The surface covered by the binder combined a leucine-rich helical stretch, an adjoining β-sheet with exposed aromatic side chains, and several charged loops. It belonged to an AraC family transcriptional regulator from Hahellaceae, possibly represented here by a single domain. The binder was a three-helix miniprotein of 65 residues.

Target sequence: MRVAKDWLSALNAMNGRLRIASAVLALFFCFWSATSTAEVPTAELAKKTEQLKQDIVNLNRELMKLEEDVLYPLDTQVVIFLGVDENAPFTLESVELLIDKKFATSYLYSDREIQALKRGGVQRLHVGNLTTGGHNIQAVFNGRGADNKFFRSTAKASFSKQAGAKYLELRVEPRPGQPMQPTFRIQELR

Starting binder sequence: SNEDIKEVAKILLEELKKQGISPEKFMRRLRKKVEEDSDDDDEDDEEIMATLNTLEYYVARLMNQ

The two are predicted to dock like this:
């Protein structure tokens, strides 16, 4: 049965922007509409919330079909995101990522991608596997500062890898107190 | 919007924990399914992948203690 594909096809008919994320966004739409009216009756809110929970359970049932084919260990996984603050005084052009002094990835950004990041988009920059224990991460940011001149900066961090997926975030932001200068951070999400 | 996606992530995480479903495994399977159904030339896939990345980001952030 192609239940997930049929569901994606229905979402694609709604403009193609809302496939799998649209199951989640459709659930959100129902919930958000209820919360946008402060006087929504409790019974109606409860019904929309239950539908959302049922949709999550149904979606998981479809996704469980994939688990039988997946052999990759989650316990060693590391995911590194990148985000750019809307007000960052920096036009990101590329990033290079090193983990434990070894090359992990590099990325060259198009204008379209930079605009998406500045609108609050989040890039999934790197997915890899690391052993348990201490690790070091280094990110080299290349781009142009507020004066439109080339600017290269490096951020470094240490983190501990434990069983289960590890999530980190690279951020480009305005410097507190000096908003015309960028700051570059690496932080743990979990 | 990112605020909308953040709210969905809250509800998703709560329900996954209630059902005893690993949020990490759920997100991995969701990504795999989206990738299996994607067309390399489809620009709509870029927006869907961006939404998925943002959802995964907020799920990870909300799992933070």
């Amino acid at each position: 049965m192609r239940v997930a594909k049929d569901w994606l096809s229905a979402l694609n008919a709604m403009n193609g922007r809302l496939r799998i994320a649209s199951a989640v966004l459709a659930l959100f739409f129902c919930f958000w509409s209820a919360t946008s009216t402060a006087e929504v009756p409790t019974a109606e809110l409860a019904k929309k919330t239950e539908q959302l929970k049922q949709d999550i359970v149904n979606l998981n049932r479809e996704l469980m079909k994939l688990e039988e084919d997946v052999l990759y260990p989650l316990d060693t996984q590391v995911v590194i995101f990148l985000g750019v603050d809307e007000n960052a005084p920096f036009t990101l052009e590329s990033v290079e990522l090193l983990i434990d002094k070894k090359f992990a990835t590099s990325y060259l950004y198009s204008d379209r991608e930079i605009q998406a990041l500045k609108r609050g988009g989040v890039q999934r920059l790197h997915v890899g596997n690391l052993t348990t224990g201490g690790h070091n991460i280094q990110a080299v940011f290349n781009g142009r500062g507020a004066d439109n001149k080339f600017f290269r900066s490096t951020a470094k961090a240490s983190f501990s890898k434990q069983a289960g997926a590890k999530y980190l975030e690279l951020r480009v932001e305005p410097r507190p107190g000096q908003p015309m200068q960028p700051t570059f951070r690496i932080q743990e999400l979990r | 919007s990112n605020e909308d996606i953040k709210e969905v992530a809250k509800i998703l995480l709560e329900e996954l924990k209630k059902q005893g479903i690993s949020p990490e495994k759920f997100m991995r399977r969701l990504r795999k399914k989206v990738e299996e159904d994607s067309d390399d030339d489809d620009e709509d896939d870029e927006e869907i992948m961006a939404t998925l990345n943002t959802l995964e980001y907020y799920v990870a952030r909300l799992m933070n203690q």

All structures were modelled, and every effect came from comparing predicted interfaces, with nothing measured experimentally. Each mutant was built on the running best and compared with it, and changes are written in binder numbering.

Applied to the starting design, D37E with N53D was predicted to favor binding. In binder helix 2, Asp37 had lacked a stable partner, whereas the longer Glu37 reached target Arg2 to Lys5 and hydrogen-bonded to the backbone of Val3, Ala4 and Lys5. A carboxylate is well suited to the free amide groups at the start of such a helix. In binder helix 3, Asp53 kept the contact with target Arg124, added a hydrogen bond to its backbone and met Gln123. Both changes were carried forward, their separate contributions unresolved.

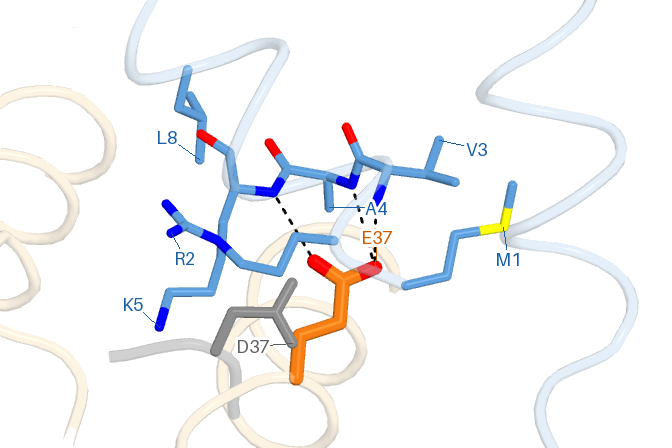
D37E beside target Arg2 to Lys5, with the old side chain in gray, the new one in orange and target residues in blue. In every panel, a dashed line is a polar contact in that particular model; only those that persist from model to model count as bonds in the text.

Checked in silico, L12E with Y57N looked like a large downgrade. Binder Leu12, in helix 1, had rested against target Ile56. Binder Tyr57, in helix 3, had lain among target Phe81, Val122 and Leu189 and hydrogen-bonded to Glu169. The mutant could not be placed reliably on the target. Both changes put polar groups at largely nonpolar sites, and either could have been responsible.

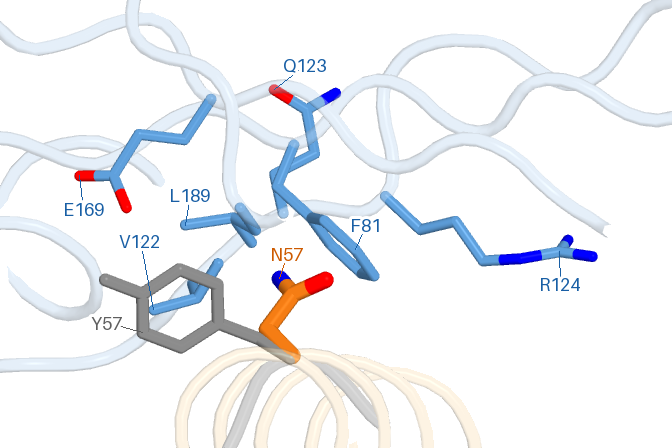
Y57N laid onto the earlier pose, with target Phe81, Val122, Glu169 and Leu189.

K32M with E46D produced weaker predicted binding. In binder helix 2, Lys32 had touched target Leu66 and formed a salt bridge with Asp69, while the uncharged methionine only grazed Leu66 and Glu67. In binder helix 3, shortening Glu46 to aspartate reduced a salt bridge with target Arg112 to a marginal contact. Either lost charge pair might explain the result.

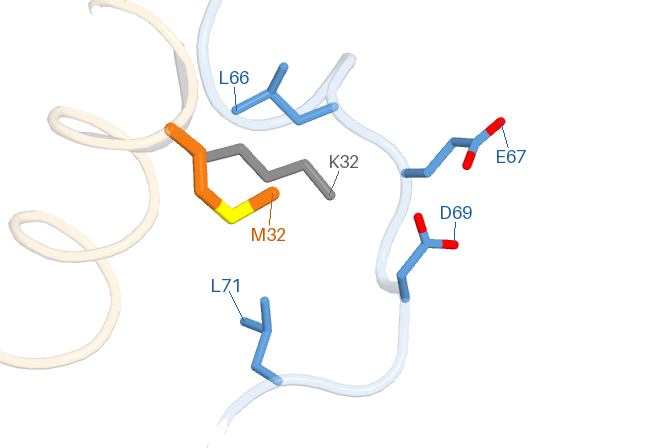
K32M beside target Leu66, Glu67 and Asp69.

I21L was predicted to leave binding much as it was. Ile21, in the loop after binder helix 1, had leaned on target Asn60, which leucine merely brushed. This contact probably contributed little, and isoleucine was retained.

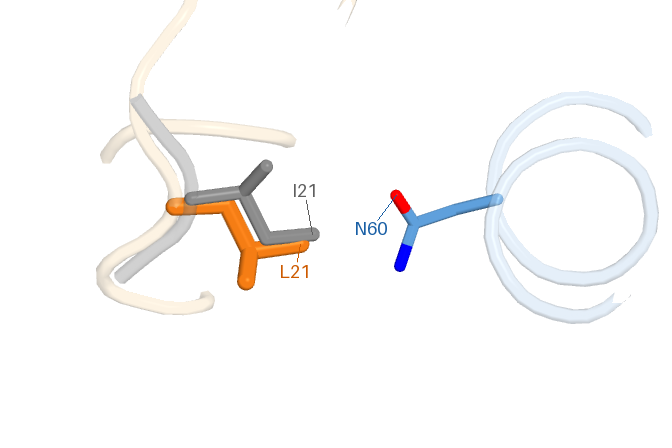
I21L beside target Asn60.

Binding, given T51Y and T54Y, was predicted to drop. In binder helix 3, Thr51 had sat against target Leu8 and Asn12, and Thr54 had hydrogen-bonded to the backbone of target Val122. The tyrosines found other partners, target Phe28 for position 51 and Ala4 and Gly121 for position 54, while the binder's N-terminus lost its hydrogen bonds to target Met14 and Arg119. One or both rings may have been too bulky for sites that accommodated threonine.

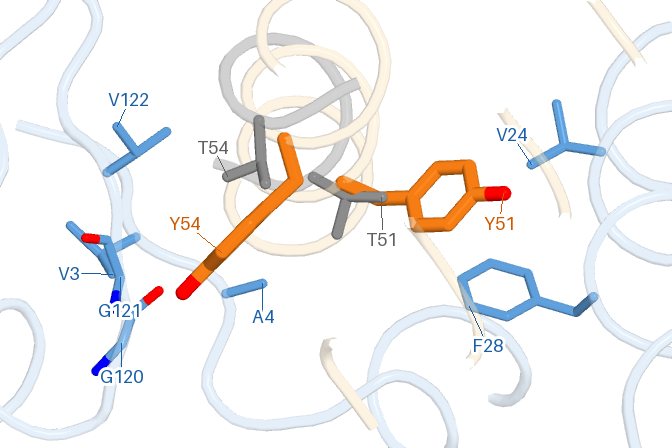
T51Y and T54Y with target Ala4, Phe28, Gly121 and Val122.

Applied to the running best, K33L with E46D disfavored binding in the model. Lys33, in binder helix 2, had lain against target Ala4, Leu63 and Leu66. Leucine kept the Leu63 and Leu66 contacts but exchanged Ala4 for Arg17, Leu18 and Ala21 as the binder moved on the target. Binder Asp46 again failed to maintain the salt bridge with target Arg112. E46D was thus common to two unfavorable mutants, but it was never tested alone.

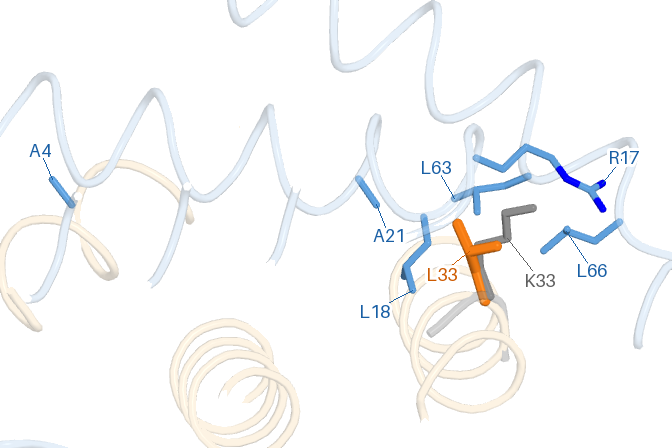
K33L with target Ala4, Arg17, Leu18, Ala21, Leu63 and Leu66.

On computational inspection, E37F looked like a downgrade. Phenylalanine could not reproduce the hydrogen bonds from binder Glu37 to the target's N-terminal backbone, and it settled against target Arg17, Ile20 and Ala21 in an altered arrangement. The new hydrophobic contacts apparently did not compensate for the polar anchor.

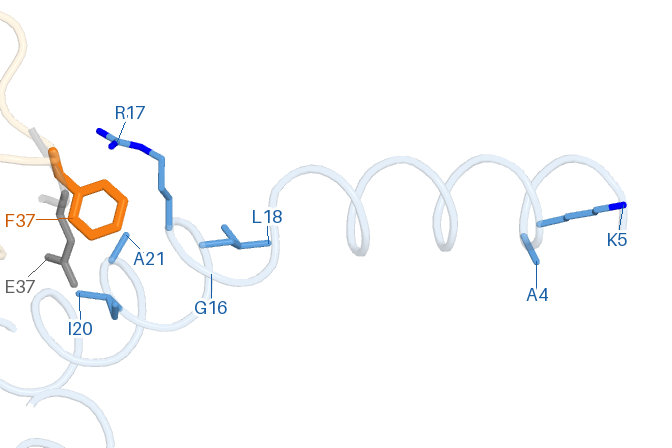
E37F with target Ala4, Lys5, Arg17, Ile20 and Ala21.

What A50L produced in the model was tighter binding. Ala50, in binder helix 3, had scarcely reached target Val122, whereas leucine extended to Ala116 and Gly121. These small residues probably left room for a larger nonpolar side chain to fill. Binder Asp42 also gained a salt bridge with target Arg2. The change was carried forward.

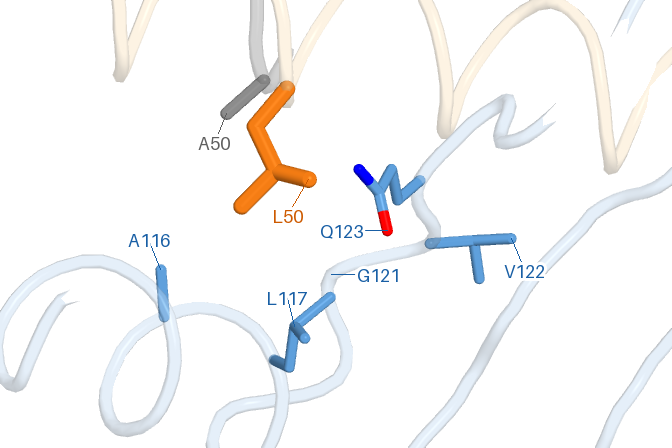
A50L beside target Ala116, Gly121 and Val122.

The predicted effect of L55I was to weaken binding. Leu55, in binder helix 3, had lain against target Trp7, while isoleucine lost that contact and made only glancing ones with Leu8 and Leu11. The two side chains are equal in size, so shape seemed to matter, with branching nearer the backbone perhaps keeping isoleucine from the indole ring.

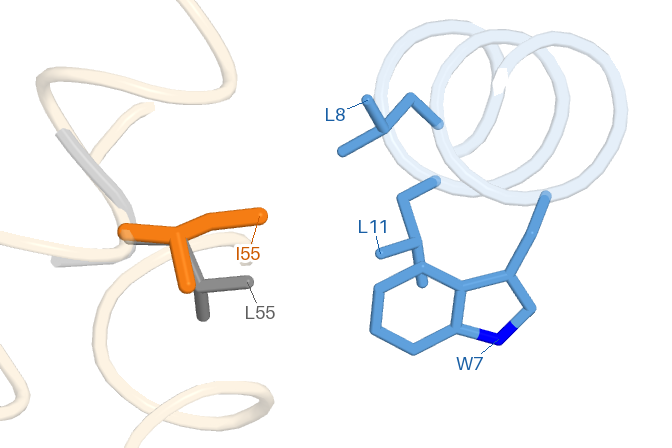
L55I beside target Trp7, Leu8 and Leu11.

With E37L, predicted binding fell. Binder Leu37 gave up the hydrogen bonds to the target's N-terminal backbone and touched only target Ala21, and the binder was repositioned. Since the aspartate had not engaged this site and both hydrophobic replacements abandoned it, the position appeared to need the reach of glutamate as well as its carboxylate.

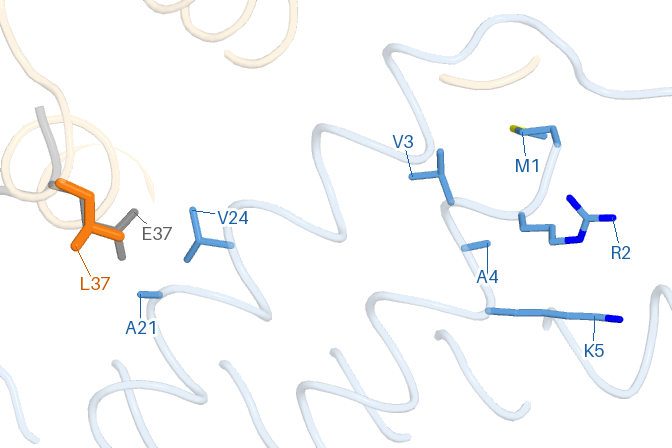
E37L with target Arg2 to Lys5 and Ala21.

Introduced into the running best, D4E with F26I was predicted to disfavor binding. In binder helix 1, Asp4 had fitted against target Met14, Gly16 and Leu18 and hydrogen-bonded to the Gly16 backbone, but the longer glutamate held no lasting contact. In binder helix 2, Ile26 kept target Leu59 and Leu63 but lost Asn60, which phenylalanine had also covered. The binder changed position, and neither loss could be singled out.

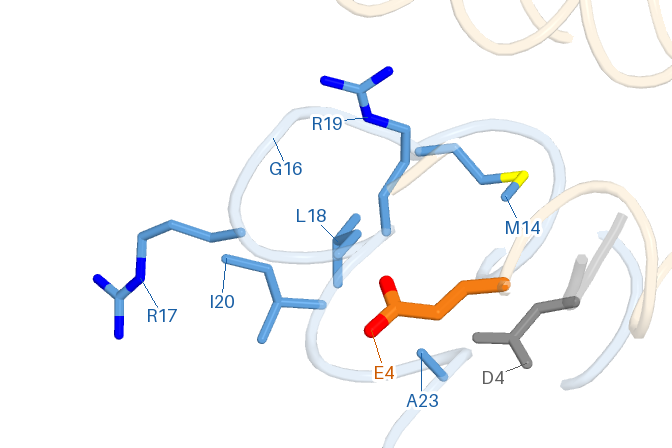
D4E beside target Met14, Gly16 and Leu18.

Checked in silico, V8W with Y57K appeared to be a large downgrade. In binder helix 1, Trp8 kept valine's contacts with target Leu11 and Leu52 but traded Trp7 for Met14 and Thr49. Binder Lys57 retained tyrosine's neighbors and formed a salt bridge with target Glu169, although it also came near the like charge of Arg171. Crowding at position 8, loss of the ring at position 57 or this repulsion could have outweighed the salt bridge.

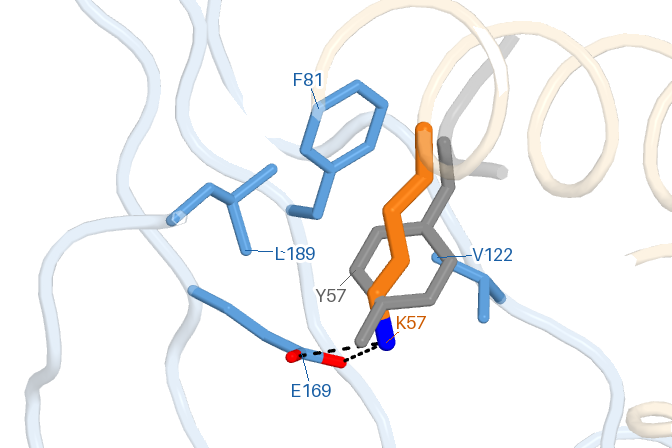
Y57K among target Phe81, Val122, Glu169 and Leu189.

E15W yielded essentially unaltered binding in the prediction. In binder helix 1, tryptophan kept glutamate's contacts with target Ile56 and Val57 and exchanged Lys53 for Asn60, which binder Ile21 no longer touched. The larger side chain seemed mainly to redistribute contacts, and it was not adopted.

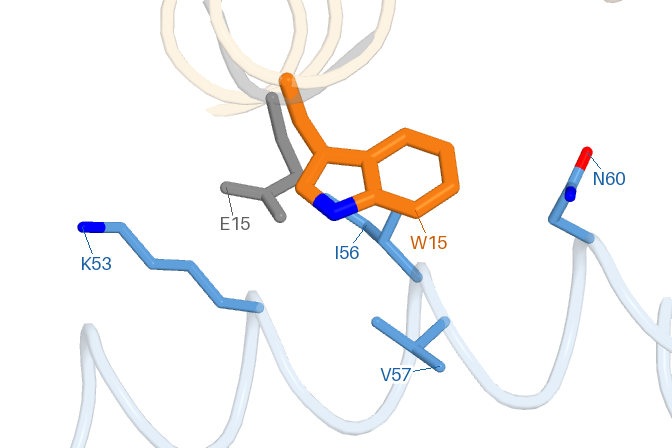
E15W beside target Lys53, Ile56, Val57 and Asn60.

What E56V did to modelled binding was weaken it. Glu56, in binder helix 3, had both touched target Phe81 and formed a salt bridge with Arg124. Valine preserved only the Phe81 contact, and the binder slid to a different position. Binder Asp44 gained a salt bridge with target Arg112, but this apparently did not replace the pairing with Arg124.

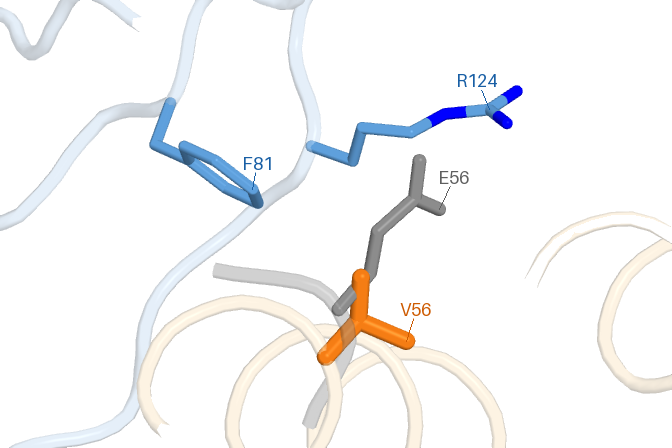
E56V beside target Phe81 and Arg124.

Binding, given E46F, was predicted to rise. In the running best at this stage, binder Glu46 no longer paired with target Arg112 and sat near the like-charged Glu113. Phenylalanine lay against Glu113 instead, and binder Leu50 gained a contact with target Leu117. Replacing repulsion with a nonpolar contact, which aspartate could not have done, probably outweighed the loss of salt bridges from binder Asp42 and Asp44 to target Arg2. The change was carried forward.

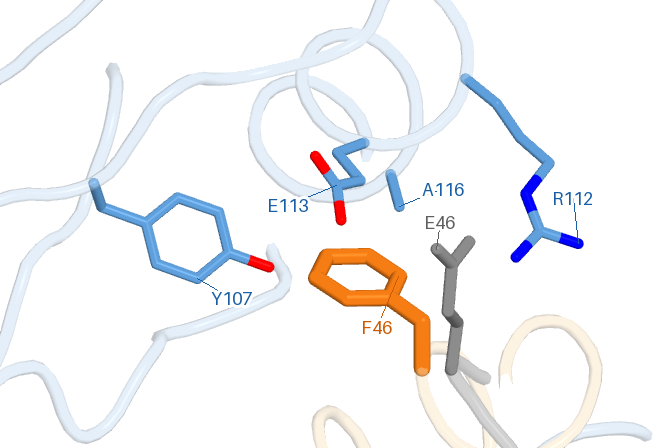
E46F beside target Arg112, Glu113 and Ala116.

Applied to the running best, L55G strongly disfavored predicted binding, and no reliable placement of the binder emerged. Glycine removed the side chain that had met target Trp7 and may also have destabilized binder helix 3. Together with L55I, this suggested that both the bulk and the shape of leucine mattered.

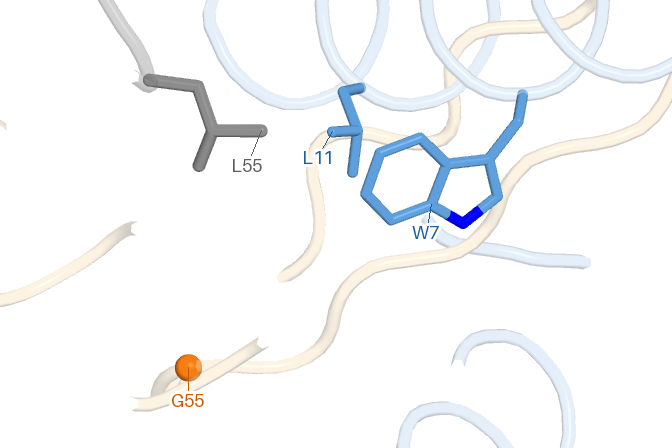
L55G laid onto the earlier pose, with target Trp7 and Leu11.

Assessed computationally, R28Q with D41P looked like an upgrade. In binder helix 2, Gln28 kept arginine's hydrogen bond to the backbone of target Tyr72 and exchanged a contact with Leu74 for one with Leu71. Nearby, binder Lys25 gained a salt bridge with target Glu68 and a contact with Leu71. Binder position 41 had no persistent target partner before or after, so any effect of proline was presumably indirect, perhaps through stiffening its loop. Both changes were kept, without either being isolated.

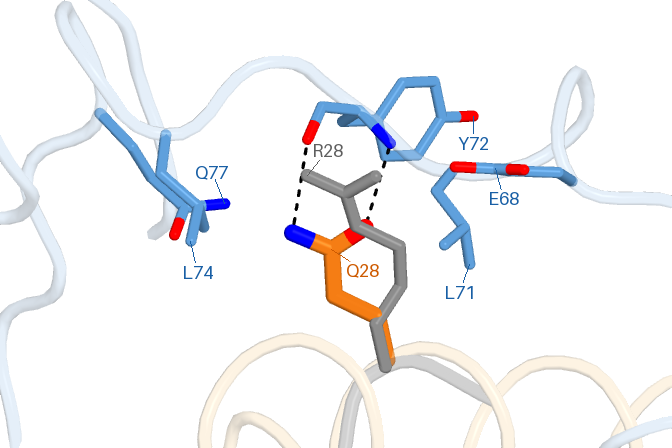
R28Q beside target Glu68, Leu71, Tyr72 and Leu74.

This mutant was the best design overall. It carried R28Q, D37E, D41P, E46F, A50L and N53D, had a confidently modelled interface, and was predicted to bind far better than the starting design.

Final binder sequence: SNEDIKEVAKILLEELKKQGISPEKFMQRLRKKVEEESDDPDEDDFEIMLTLDTLEYYVARLMNQ

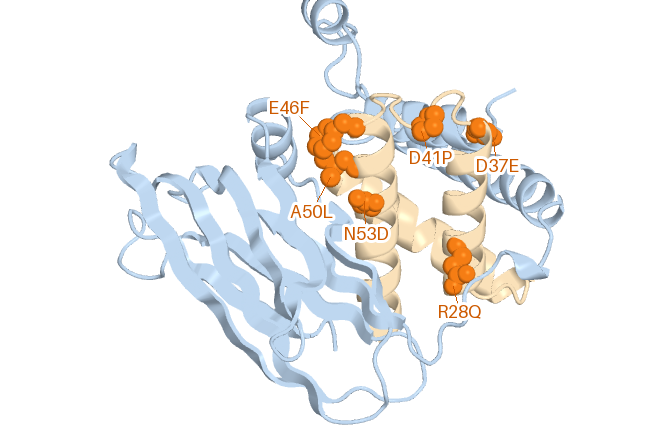
The final complex, with the target in pale blue, the binder in pale orange and side chains that differ from the start as orange spheres.

Overall, the predictions favored a binder that combined well-fitted nonpolar side chains with precisely placed acids. Single changes supported leucine at binder position 55 against target Trp7, leucine at 50 beside target Ala116 and Gly121, and phenylalanine at 46 against target Glu113. They also supported glutamate at binder position 37, for the target's N-terminal backbone, and at 56, for target Arg124.

Evidence from paired changes was less specific. It was consistent with keeping binder Tyr57 on the target's Phe81 and Glu169 patch, Val8, Leu12 and Phe26 on its hydrophobic helical surfaces, and the small Thr51 and Thr54. It likewise supported binder Asp4, Gln28 and Asp53 as partners for the target backbone, along with Lys32, Lys33 and Pro41. Binder positions 15 and 21 tolerated the replacements tried.

The predictions argued against hydrophobic residues at binder positions 37 and 56, against isoleucine or glycine at 55 and, less certainly, against an acid at 46 or the loss of the ring at 57. Added bulk was favored where it appeared to fill a gap or relieve repulsion, but not where it displaced hydrogen bonds to the target backbone.